Candidate substitutions in a nanobody against a major intrinsic protein

The target's only histidine sits directly after a glycine-rich stretch, where bare backbone lies open to a binder. The target is a major intrinsic protein from a viral metagenome, possibly one domain of it; this family forms membrane channels for water and small solutes. Every structure and every effect on binding below is a computed estimate, not a measurement.

Target sequence: MDGQITLPMKLGVEFVGTIFFLSVIVSTGNWAAIGGALALCAFLGGGISGGHFNPAVTFMFYMKDTIPLTDAGLYVVAQLAGAAVALAAYQNLVVKRIANSR

The binder is a nanobody, numbered sequentially along the chain shown.

Starting parent sequence: EVQLLESGGGLVQAGDSLRLSCAASGRTKYKYTMGWFRQAPGKEREFVAAINWEGTIIYYADSVKGRFTISRDNAKNTVYLQMNSLKPEDTAIYYCAAARDSNIFGYINEYNAQYWGQGTQVTVSS

Predicted complex (target, then binder):
């Protein structure tokens, strides 16, 4: 009997969680907020995706023989895409608004 | 793909011990976190215990802590649940479950479990 969690759901959690986690990094620079953001992602999404939110974590679990290479590759893509979205959102919603408020 | 078969259930008296086994077969090339769940009549299935592949991360439900011990033998692809000091409220169908050991906390729940056994009945009479 297979679980109810599908690979797209796992990739979605990794993508969204990475966006949130990295947005807190670029917008706050605060160690408590950054640590809390990761903890929240792990708490809310860890049961679904495994709570990686980082290519290095995913690579380690691949080396442990716990996930196939294809899943690990897709995780990394989702995480890197999340990073790109987080940075783009920060630049357009925060930095650009400061520039346009003059 | 992976098939799980529980054994060791039965009818016992309160205070007795039982040992459940869960043998994994099929294509077991990945390392799995293994867990035990139970479902009493008229209740939702609840978590009992979990163990990661290395045996270094172990979780127990509060209701069984100190009485139940989970262990595994990876050479035999088997996980065990030693149930001591059994109580009538431990009466349930016990299910084995497996999920790839890629979770940063090493836990298993009903949502991330990929494979389930058919269950073994444990009945504890007073």
């Amino acid at each position: 009997m297979d679980g109810q969690i599908t690979l797209p759901m796992k990739l979605g959690v990794e993508f969204v969680g990475t966006i949130f986690f990295l947005s807190v990094i670029v917008s706050t620079g605060n160690w408590a907020a950054i640590g809390g953001a990761l903890a929240l992602c792990a708490f809310l999404g860890g049961g679904i995706s495994g709570g990686h939110f980082n290519p290095a974590v995913t690579f380690m679990f691949y080396m442990k023989d716990t996930i196939p290479l294809t899943d690990a590759g897709l995780y990394v893509v989702a995480q890197l895409a999340g990073a790109a979205v987080a940075l783009a959102a920060y630049q357009n919603l925060v930095v650009k608004r400061i520039a346009n408020s003059r | 793909e992976v098939q799980l078969l529980e054994s060791g259930g039965g009818l016992v008296q309160a205070g007795d011990s039982l040992r459940l086994s869960c043998a994994a077969s099929g294509r077991t090339k990945y390392k799995y976190t293994m867990g035990w769940f139970r479902q009493a009549p008229g209740k939702e299935r609840e978590f009992v215990a979990a163990i990661n592949w290395e045996g270094t991360i172990i979780y127990y439900a509060d209701s069984v802590k100190g009485r139940f011990t989970i262990s595994r033998d990876n050479a035999k692809n088997t996980v065990y649940l030693q149930m001591n000091s059994l109580k009538p409220e431990d009466t349930a169908i016990y299910y084995c479950a497996a999920a790839r050991d890629s979770n940063i906390f090493g836990y298993i729940n009903e949502y991330n479990a990929q494979y389930w056994g058919q269950g073994t009945q444990v009945t504890v009479s007073s």

The histidine is H52. Around it lie the glycines G46, G47, G50 and G51, a greasy patch at A42 and F61, the loop from D65 to P68, an N-terminal strand of contacts near I5, and two lysines, K10 and K64. The nanobody's long third loop (CDR3) covers most of this. Its first loop (CDR1) places Y30 and K31 by the D65 to P68 loop, and its second (CDR2) offers E54 to K64.

1. With D101→S + Y111→G in place, predicted binding falls steeply. Both positions are in CDR3. In the parent sequence, D101 bonds through its backbone to target T66 and rests against it, while Y111 covers target I5. Neither new residue has a reliably predicted placement. Glycine has no side chain to cover I5, which may be part of the loss, but the pair does not show which substitution matters more. The parent sequence stays.

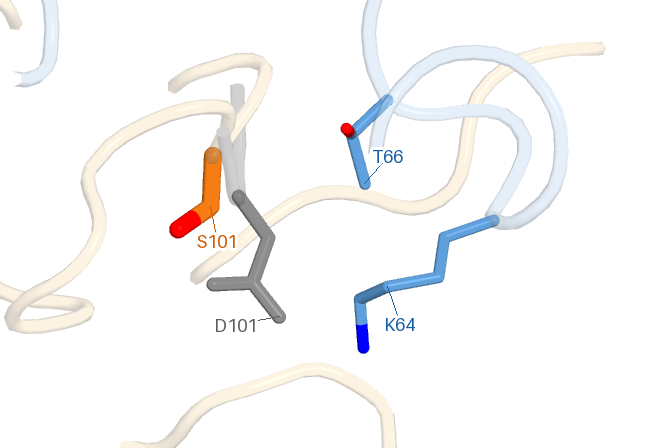
Close-up of D101→S near target K64 and T66, with the old side chain gray, the new one orange and the target's residues blue. Throughout, dashed lines are the polar contacts of just the one model drawn; some don't hold up in repeat predictions, and the text doesn't count them.

2. With R100→Y + N112→T, the binder may well bind the target more avidly, by a plain margin in the prediction. In CDR3, R100 pairs with target D71 but sits near K10, another positive charge. Y100 gives up the D71 pair and lies against T66 and P68. T112 now rests on I5, and binder N109 gains a side-chain bond to the backbone of G47. Relief from the like charge at K10 may help, though the two substitutions are not separated. This candidate becomes the parent sequence.

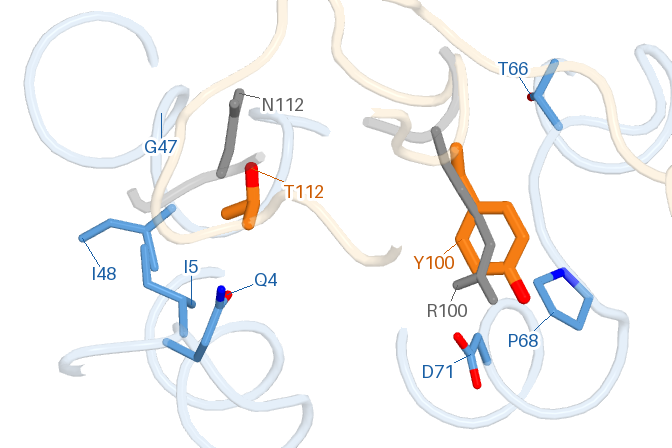
Close-up of R100→Y and N112→T, with target Q4, I5, G47, I48, T66, P68 and D71.

3. Change: A113→D. Predicted effect on the binder's hold on the target: looser, by a plain margin. A113, late in CDR3, only brushes target Q4. D113 forms a salt bridge with K10 and reaches I5. Meanwhile N109 loses its bond to G47, T112 leaves I5, and framework residue W116 leaves M1. The new charge pair apparently does not repay those losses. The parent sequence keeps A113.

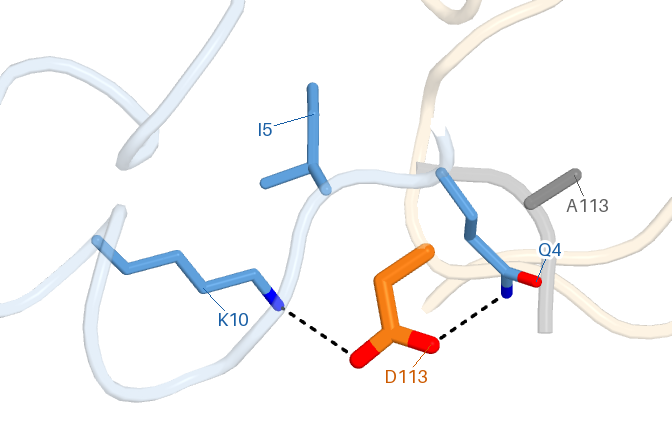
Close-up of A113→D, with target Q4, I5 and K10.

4. Per the model, Y30→R appears to compromise binding severely. In CDR1, Y30 lays its ring against target I67 and P68. R30 keeps only P68, and binder Y100 loses both T66 and P68. A charged side chain is probably a poor replacement for an aromatic one on this largely nonpolar spot. Y30 stays.

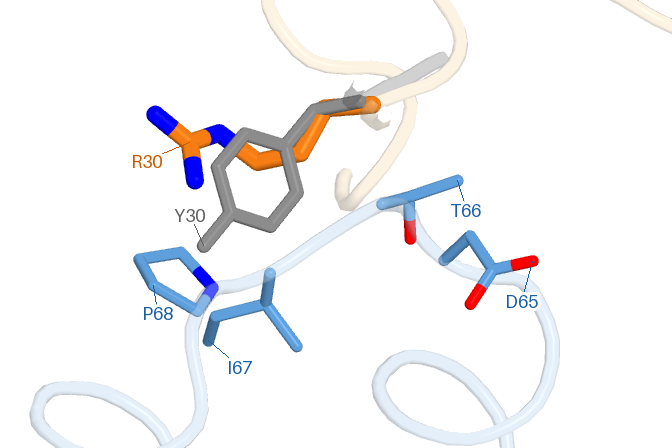
Close-up of Y30→R, with target D65, T66, I67 and P68.

5. Here is the call for E54→K + F105→Y: predicted binding is down, and by a lot. E54, in CDR2, forms a salt bridge with target K64; F105, in CDR3, fills a nonpolar spot at A42 and G46. Neither replacement is placed with confidence. Lysine would set a positive charge toward K64's own, a likely problem, while tyrosine adds a polar hydroxyl to the ring. How the loss divides between them is unknown. The parent sequence is unchanged.

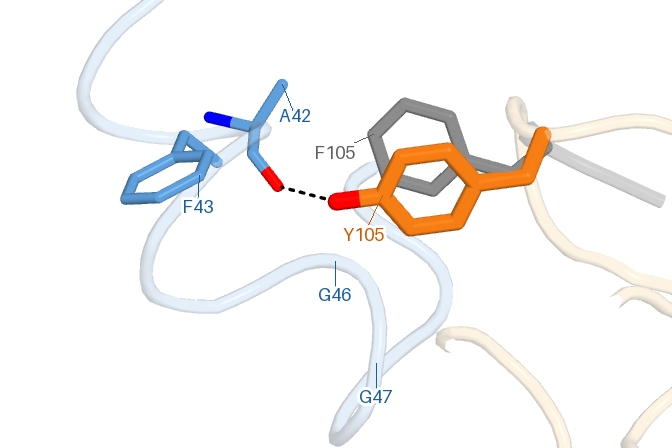
Close-up of F105→Y, with target A42, F43, G46 and G47.

6. With S102→I + N103→H in place, predicted binding falls sharply. Both are CDR3 positions. S102 bonds through its backbone to H52 and through its side chain to the backbone of T66, and it also touches F61. N103 uses its side chain to bond the backbone of G46, and it lies against G50. The replacements have no dependable pose. Isoleucine cannot make a side-chain hydrogen bond, one possible cause, but the pair leaves the shares open. Both original residues stay.

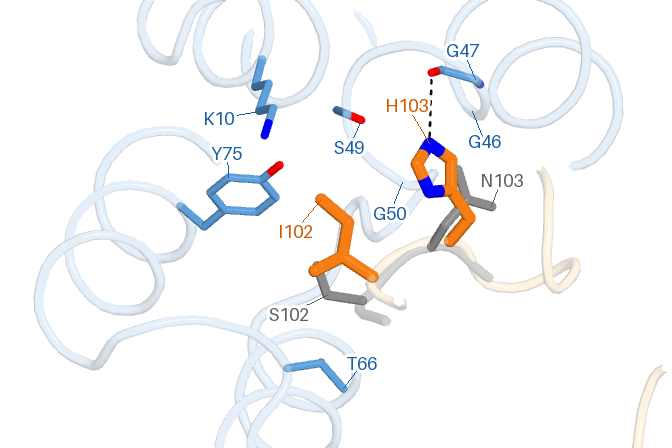
Close-up of S102→I and N103→H, with target K10, G46, G47, S49, G50, T66 and Y75.

7. With Y30→R + S102→K, the binder may well bind the target much less avidly. Y30 covers I67 and P68; S102 holds H52 and T66 and touches F61. The model settles on no trustworthy position for either new side chain. Y30→R alone is already predicted to be very costly in this same parent sequence, so it may account for much of the drop. What K102 adds cannot be read from this pair. The parent sequence stands.

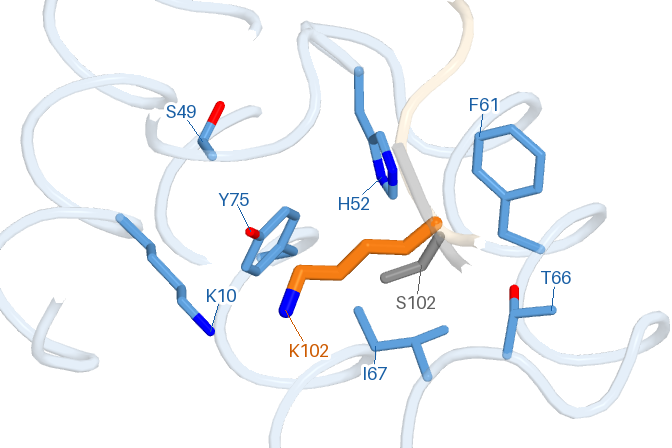
Close-up of S102→K, with target K10, S49, H52, F61, T66, I67 and Y75.

8. Change: K31→R + D101→N. Predicted effect on the binder's hold on the target: far looser. In CDR1, K31 joins target D65 backbone to backbone; in CDR3, D101 bonds through its backbone to T66. Confidence in both new placements is lacking. Arginine keeps lysine's positive charge, whereas asparagine removes aspartate's negative one, so the second change looks the more disruptive. That is only an inference while the two travel together. The parent sequence remains.

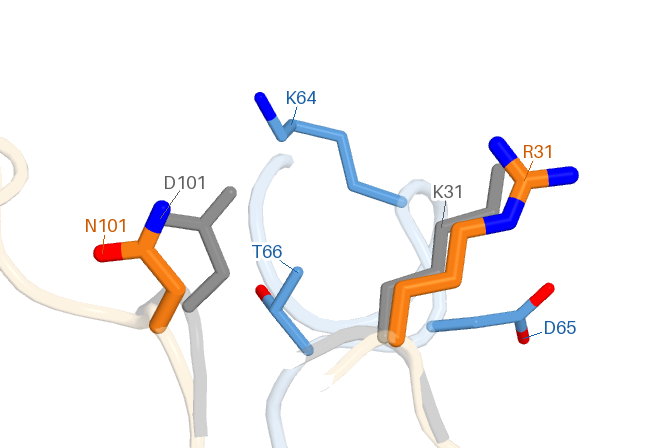
Close-up of K31→R and D101→N, with target K64, D65 and T66.

9. Per the model, I104→K appears to compromise binding badly. I104, in CDR3, bonds backbone to backbone with G50 and sets its nonpolar side chain against G50, G51 and F61. K104 has no confidently predicted contacts. A charged lysine is likely ill suited to the space beside F61. I104 stays.

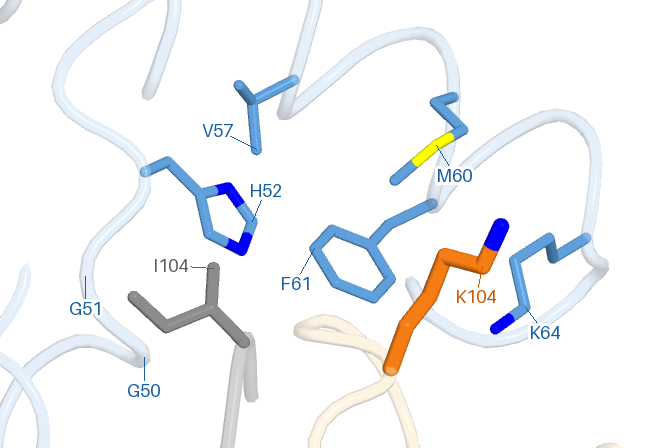
Close-up of I104→K, the variant laid onto the earlier design's pose, with target G50, G51, H52, V57, M60, F61 and K64.

10. Here is the call for Y107→H: predicted binding is up, by a plain margin. Y107, in the middle of CDR3, makes only slight contact with target G47. H107 makes no steady contact at all, and framework residue R45 comes away from M1. Contacts therefore do not explain the gain. Y107→H is carried into the new parent sequence.

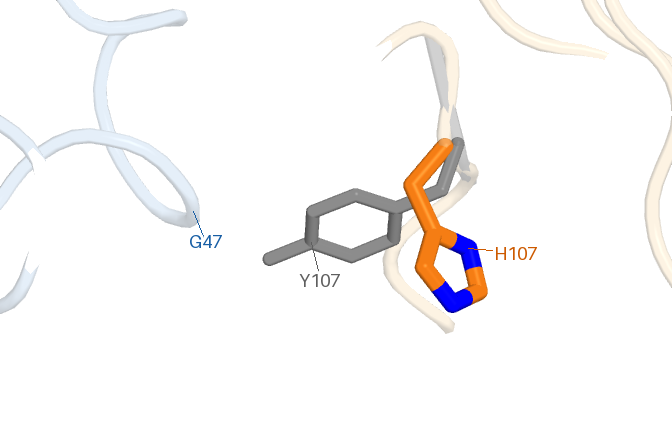
Close-up of Y107→H, with target G47.

11. With Y100→L + S102→N in place, predicted binding rises plainly. L100 still lies against T66 but gives up P68. N102 repeats the contacts of S102: its backbone bonds to H52, its side chain bonds to the backbone of T66, and it touches F61. The listed contacts do not account for the improvement, and the pair does not say which substitution supplies it. Both enter the parent sequence.

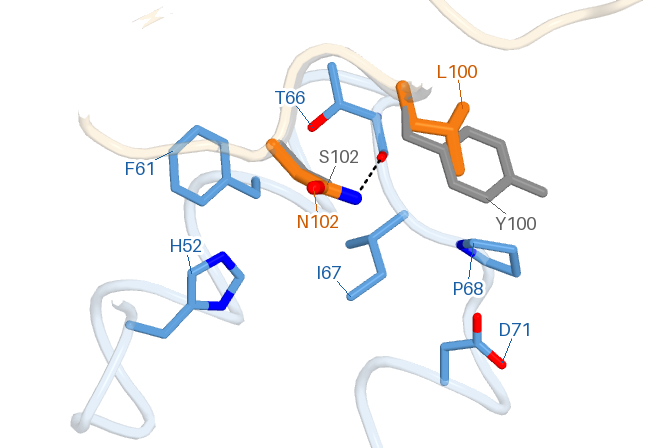
Close-up of S102→N and Y100→L, with target H52, F61, T66, I67, P68 and D71.

12. With K31→S + N102→E, the binder may well bind the target far less avidly. S31 keeps the backbone bond to D65 and adds a side-chain bond to the backbone of K64. E102 keeps the backbone bond to H52 and gains a salt bridge with K10, yet it loses F61 and its hold on T66. Binder N103 also drops G46, and A113 drops Q4. The charge pair with K10 seems not to compensate for this, though the substitutions are not isolated. The parent sequence stays.

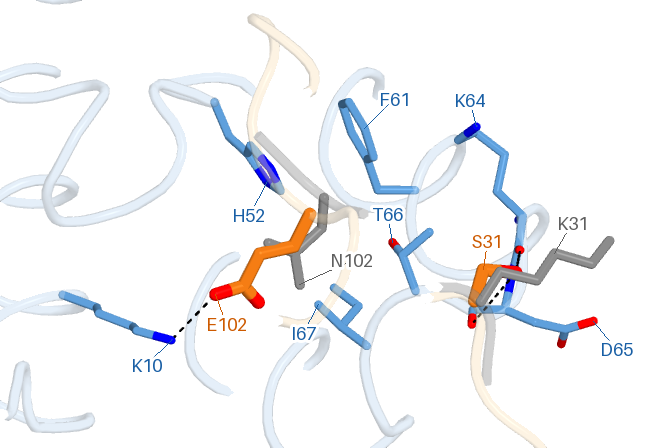
Close-up of N102→E and K31→S, with target K10, H52, F61, K64, D65, T66 and I67.

13. Change: N102→K. Predicted effect on the binder's hold on the target: much looser. K102 keeps the backbone bond to H52 and lies along F61, T66 and I67, but it loses the side-chain bond to the backbone of T66. It also brings a positive charge close to K10, a likely source of repulsion. D101 gains a salt bridge with K64, and A113 loses its backbone bond to Q4. N102 stays.

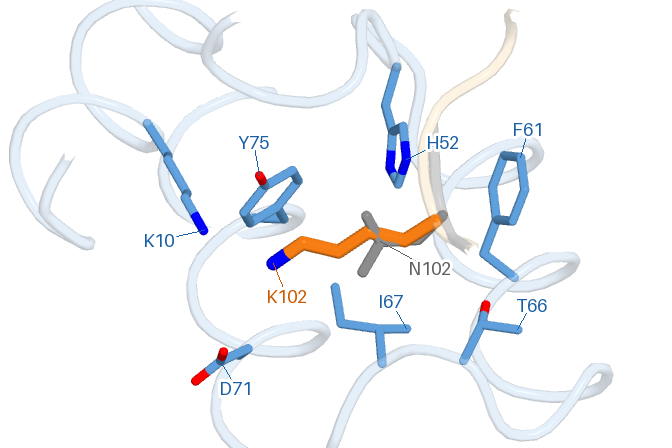
Close-up of N102→K, with target K10, H52, F61, T66, I67, D71 and Y75.

14. Per the model, K31→R appears to be neutral. The backbone-to-backbone bond with target D65 is there before and after, and no other contact changes. Both side chains are positively charged, which fits the level result. It also strengthens the suspicion that D101→N causes the drop in candidate 8, although the parent sequence there is an earlier one. With no gain to carry forward, K31 stays.

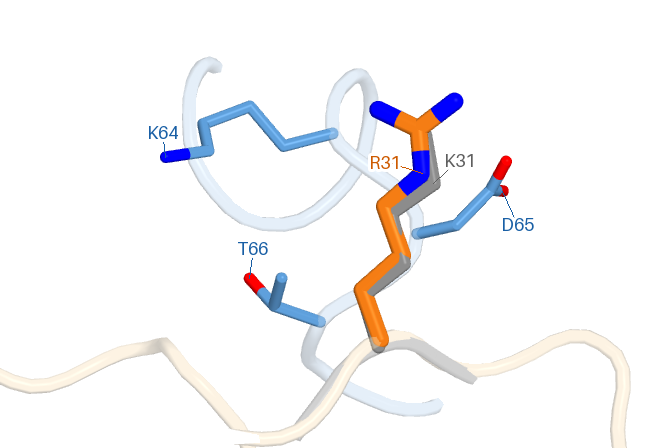
Close-up of K31→R, with target K64, D65 and T66.

15. Here is the call for D101→I: predicted binding is down, and steeply. D101's backbone bond to T66 disappears, leaving I101 with only faint contact at F61 and T66. The disturbance spreads along CDR3: N103 loses G46, I104 loses F61, and N109 loses G47, while N102 gains I67. A nonpolar side chain is probably a poor stand-in for a charged one here. D101 stays.

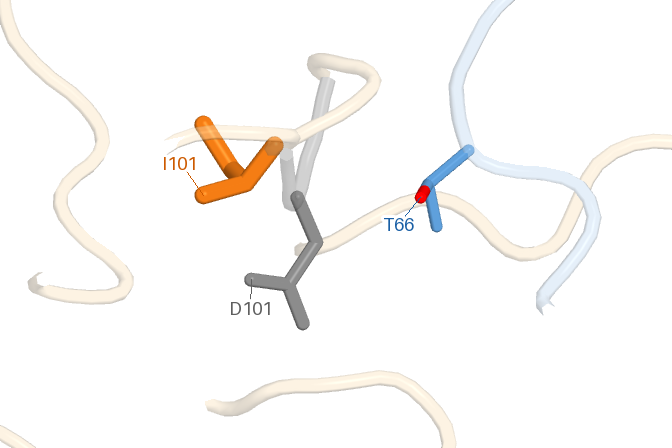
Close-up of D101→I, with target T66.

16. With K31→N + I104→S in place, predicted binding falls heavily. N31 keeps the bond to D65 and adds one to the backbone of K64. S104 keeps its backbone bond to G50, and its side chain bonds to the backbones of G50 and G51, but the nonpolar contact with F61 is gone. D101 even gains a salt bridge with K64. Extra hydrogen bonds apparently do not replace isoleucine's greasy bulk, though K31→N is not ruled out as a contributor. The parent sequence is kept.

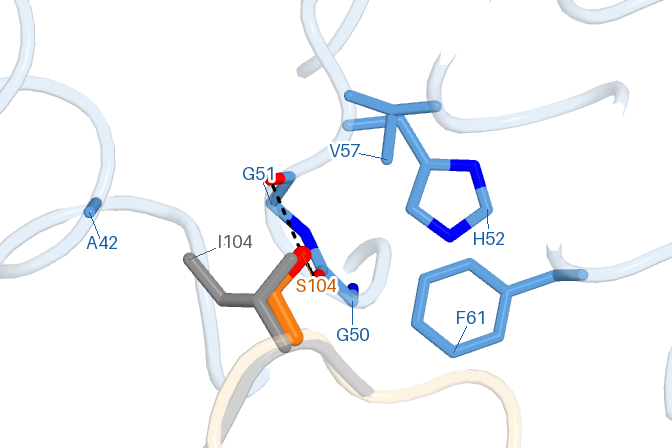
Close-up of I104→S, with target A42, G50, G51, H52, V57 and F61.

17. With N102→S + N109→D, the binder may well bind the target far less avidly. S102 reproduces every contact of N102. D109 loses the side-chain bond to the backbone of G47 and now just grazes that glycine; A113 also loses Q4. The contacts point toward D109 and its added negative charge, but no candidate tests it alone. Both asparagines stay.

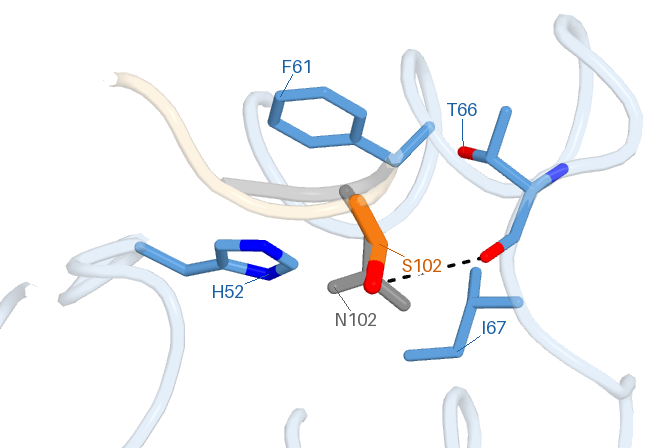
Close-up of N102→S, with target H52, F61, T66 and I67.

18. Change: D101→N. Predicted effect on the binder's hold on the target: far looser. N101 keeps the backbone bond to T66 but no longer rests against that residue. Its neighbor N102 loses F61 and both of its contacts with T66, while L100 gains P68. Asparagine is close to aspartate in size, so the missing negative charge is the likelier cause. D101 stays.

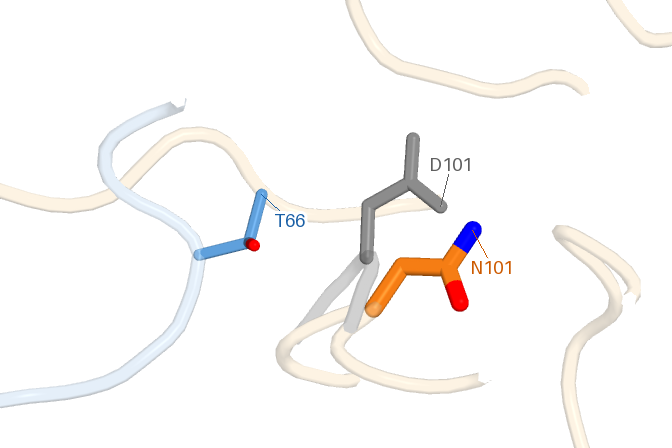
Close-up of D101→N, with target T66.

19. Per the model, K31→H + F105→W appears to compromise binding severely. H31 keeps the backbone bond to D65, adds a side-chain bond to the backbone of K64 and touches D65. W105 still covers A42 but trades G46 for F43. Tryptophan's larger ring may fit this spot less well, although the pair does not prove it. The parent sequence is unchanged.

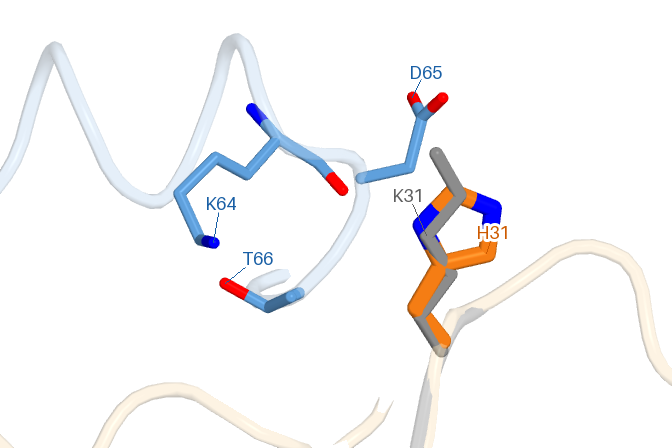
Close-up of K31→H, with target K64, D65 and T66.

The best design is the parent sequence set by candidate 11. It differs from the start by R100→L, S102→N, Y107→H and N112→T, and its predicted binding is far stronger.

Final sequence: EVQLLESGGGLVQAGDSLRLSCAASGRTKYKYTMGWFRQAPGKEREFVAAINWEGTIIYYADSVKGRFTISRDNAKNTVYLQMNSLKPEDTAIYYCAAALDNNIFGHINEYTAQYWGQGTQVTVSS

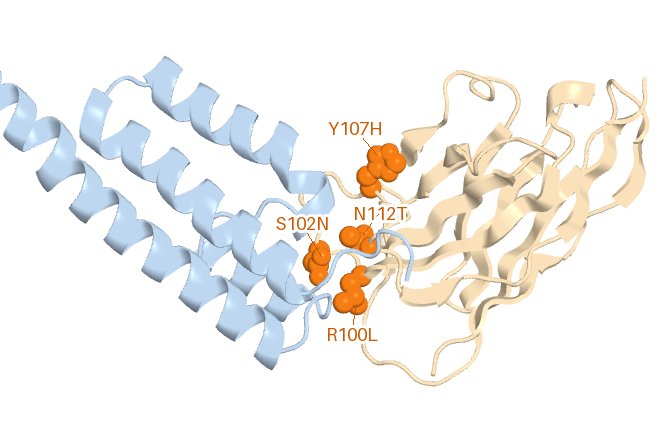
The whole final complex, with the target pale blue, the binder pale orange and the side chains that differ from the start shown as orange spheres.

What this target wants from a binder, as far as the predictions favor it, is a CDR3 that follows the exposed glycine backbone and keeps a few exact side chains. Position 101 should be aspartate: asparagine and isoleucine each fail alone, and serine fails in a pair. Position 102 suits a small polar residue, serine or asparagine, that can bond the backbone of T66; lysine fails alone, and glutamate and isoleucine fail in pairs. Position 104 calls for a nonpolar side chain against F61, since lysine fails alone and serine in a pair.

Position 30 favors an aromatic ring over arginine beside I67 and P68. Position 31 accepts lysine or arginine; serine, asparagine and histidine appear only in losing pairs, so their own effects are unknown. At position 100, tyrosine and then leucine arrive in winning pairs, which favors an uncharged side chain near K10. Histidine at 107 helps for no visible reason, and threonine at 112 comes with a gain it may only share.

Alanine at 113 is better left alone, even though aspartate there can reach K10. E54, N103, F105, N109 and Y111 all make sensible contacts, and every pair that alters one of them loses, but none is tested singly. The habits to avoid are placing positive charge near K10, swapping nonpolar contacts for polar ones beside F61, and counting a new salt bridge as a gain when older contacts are lost to make it.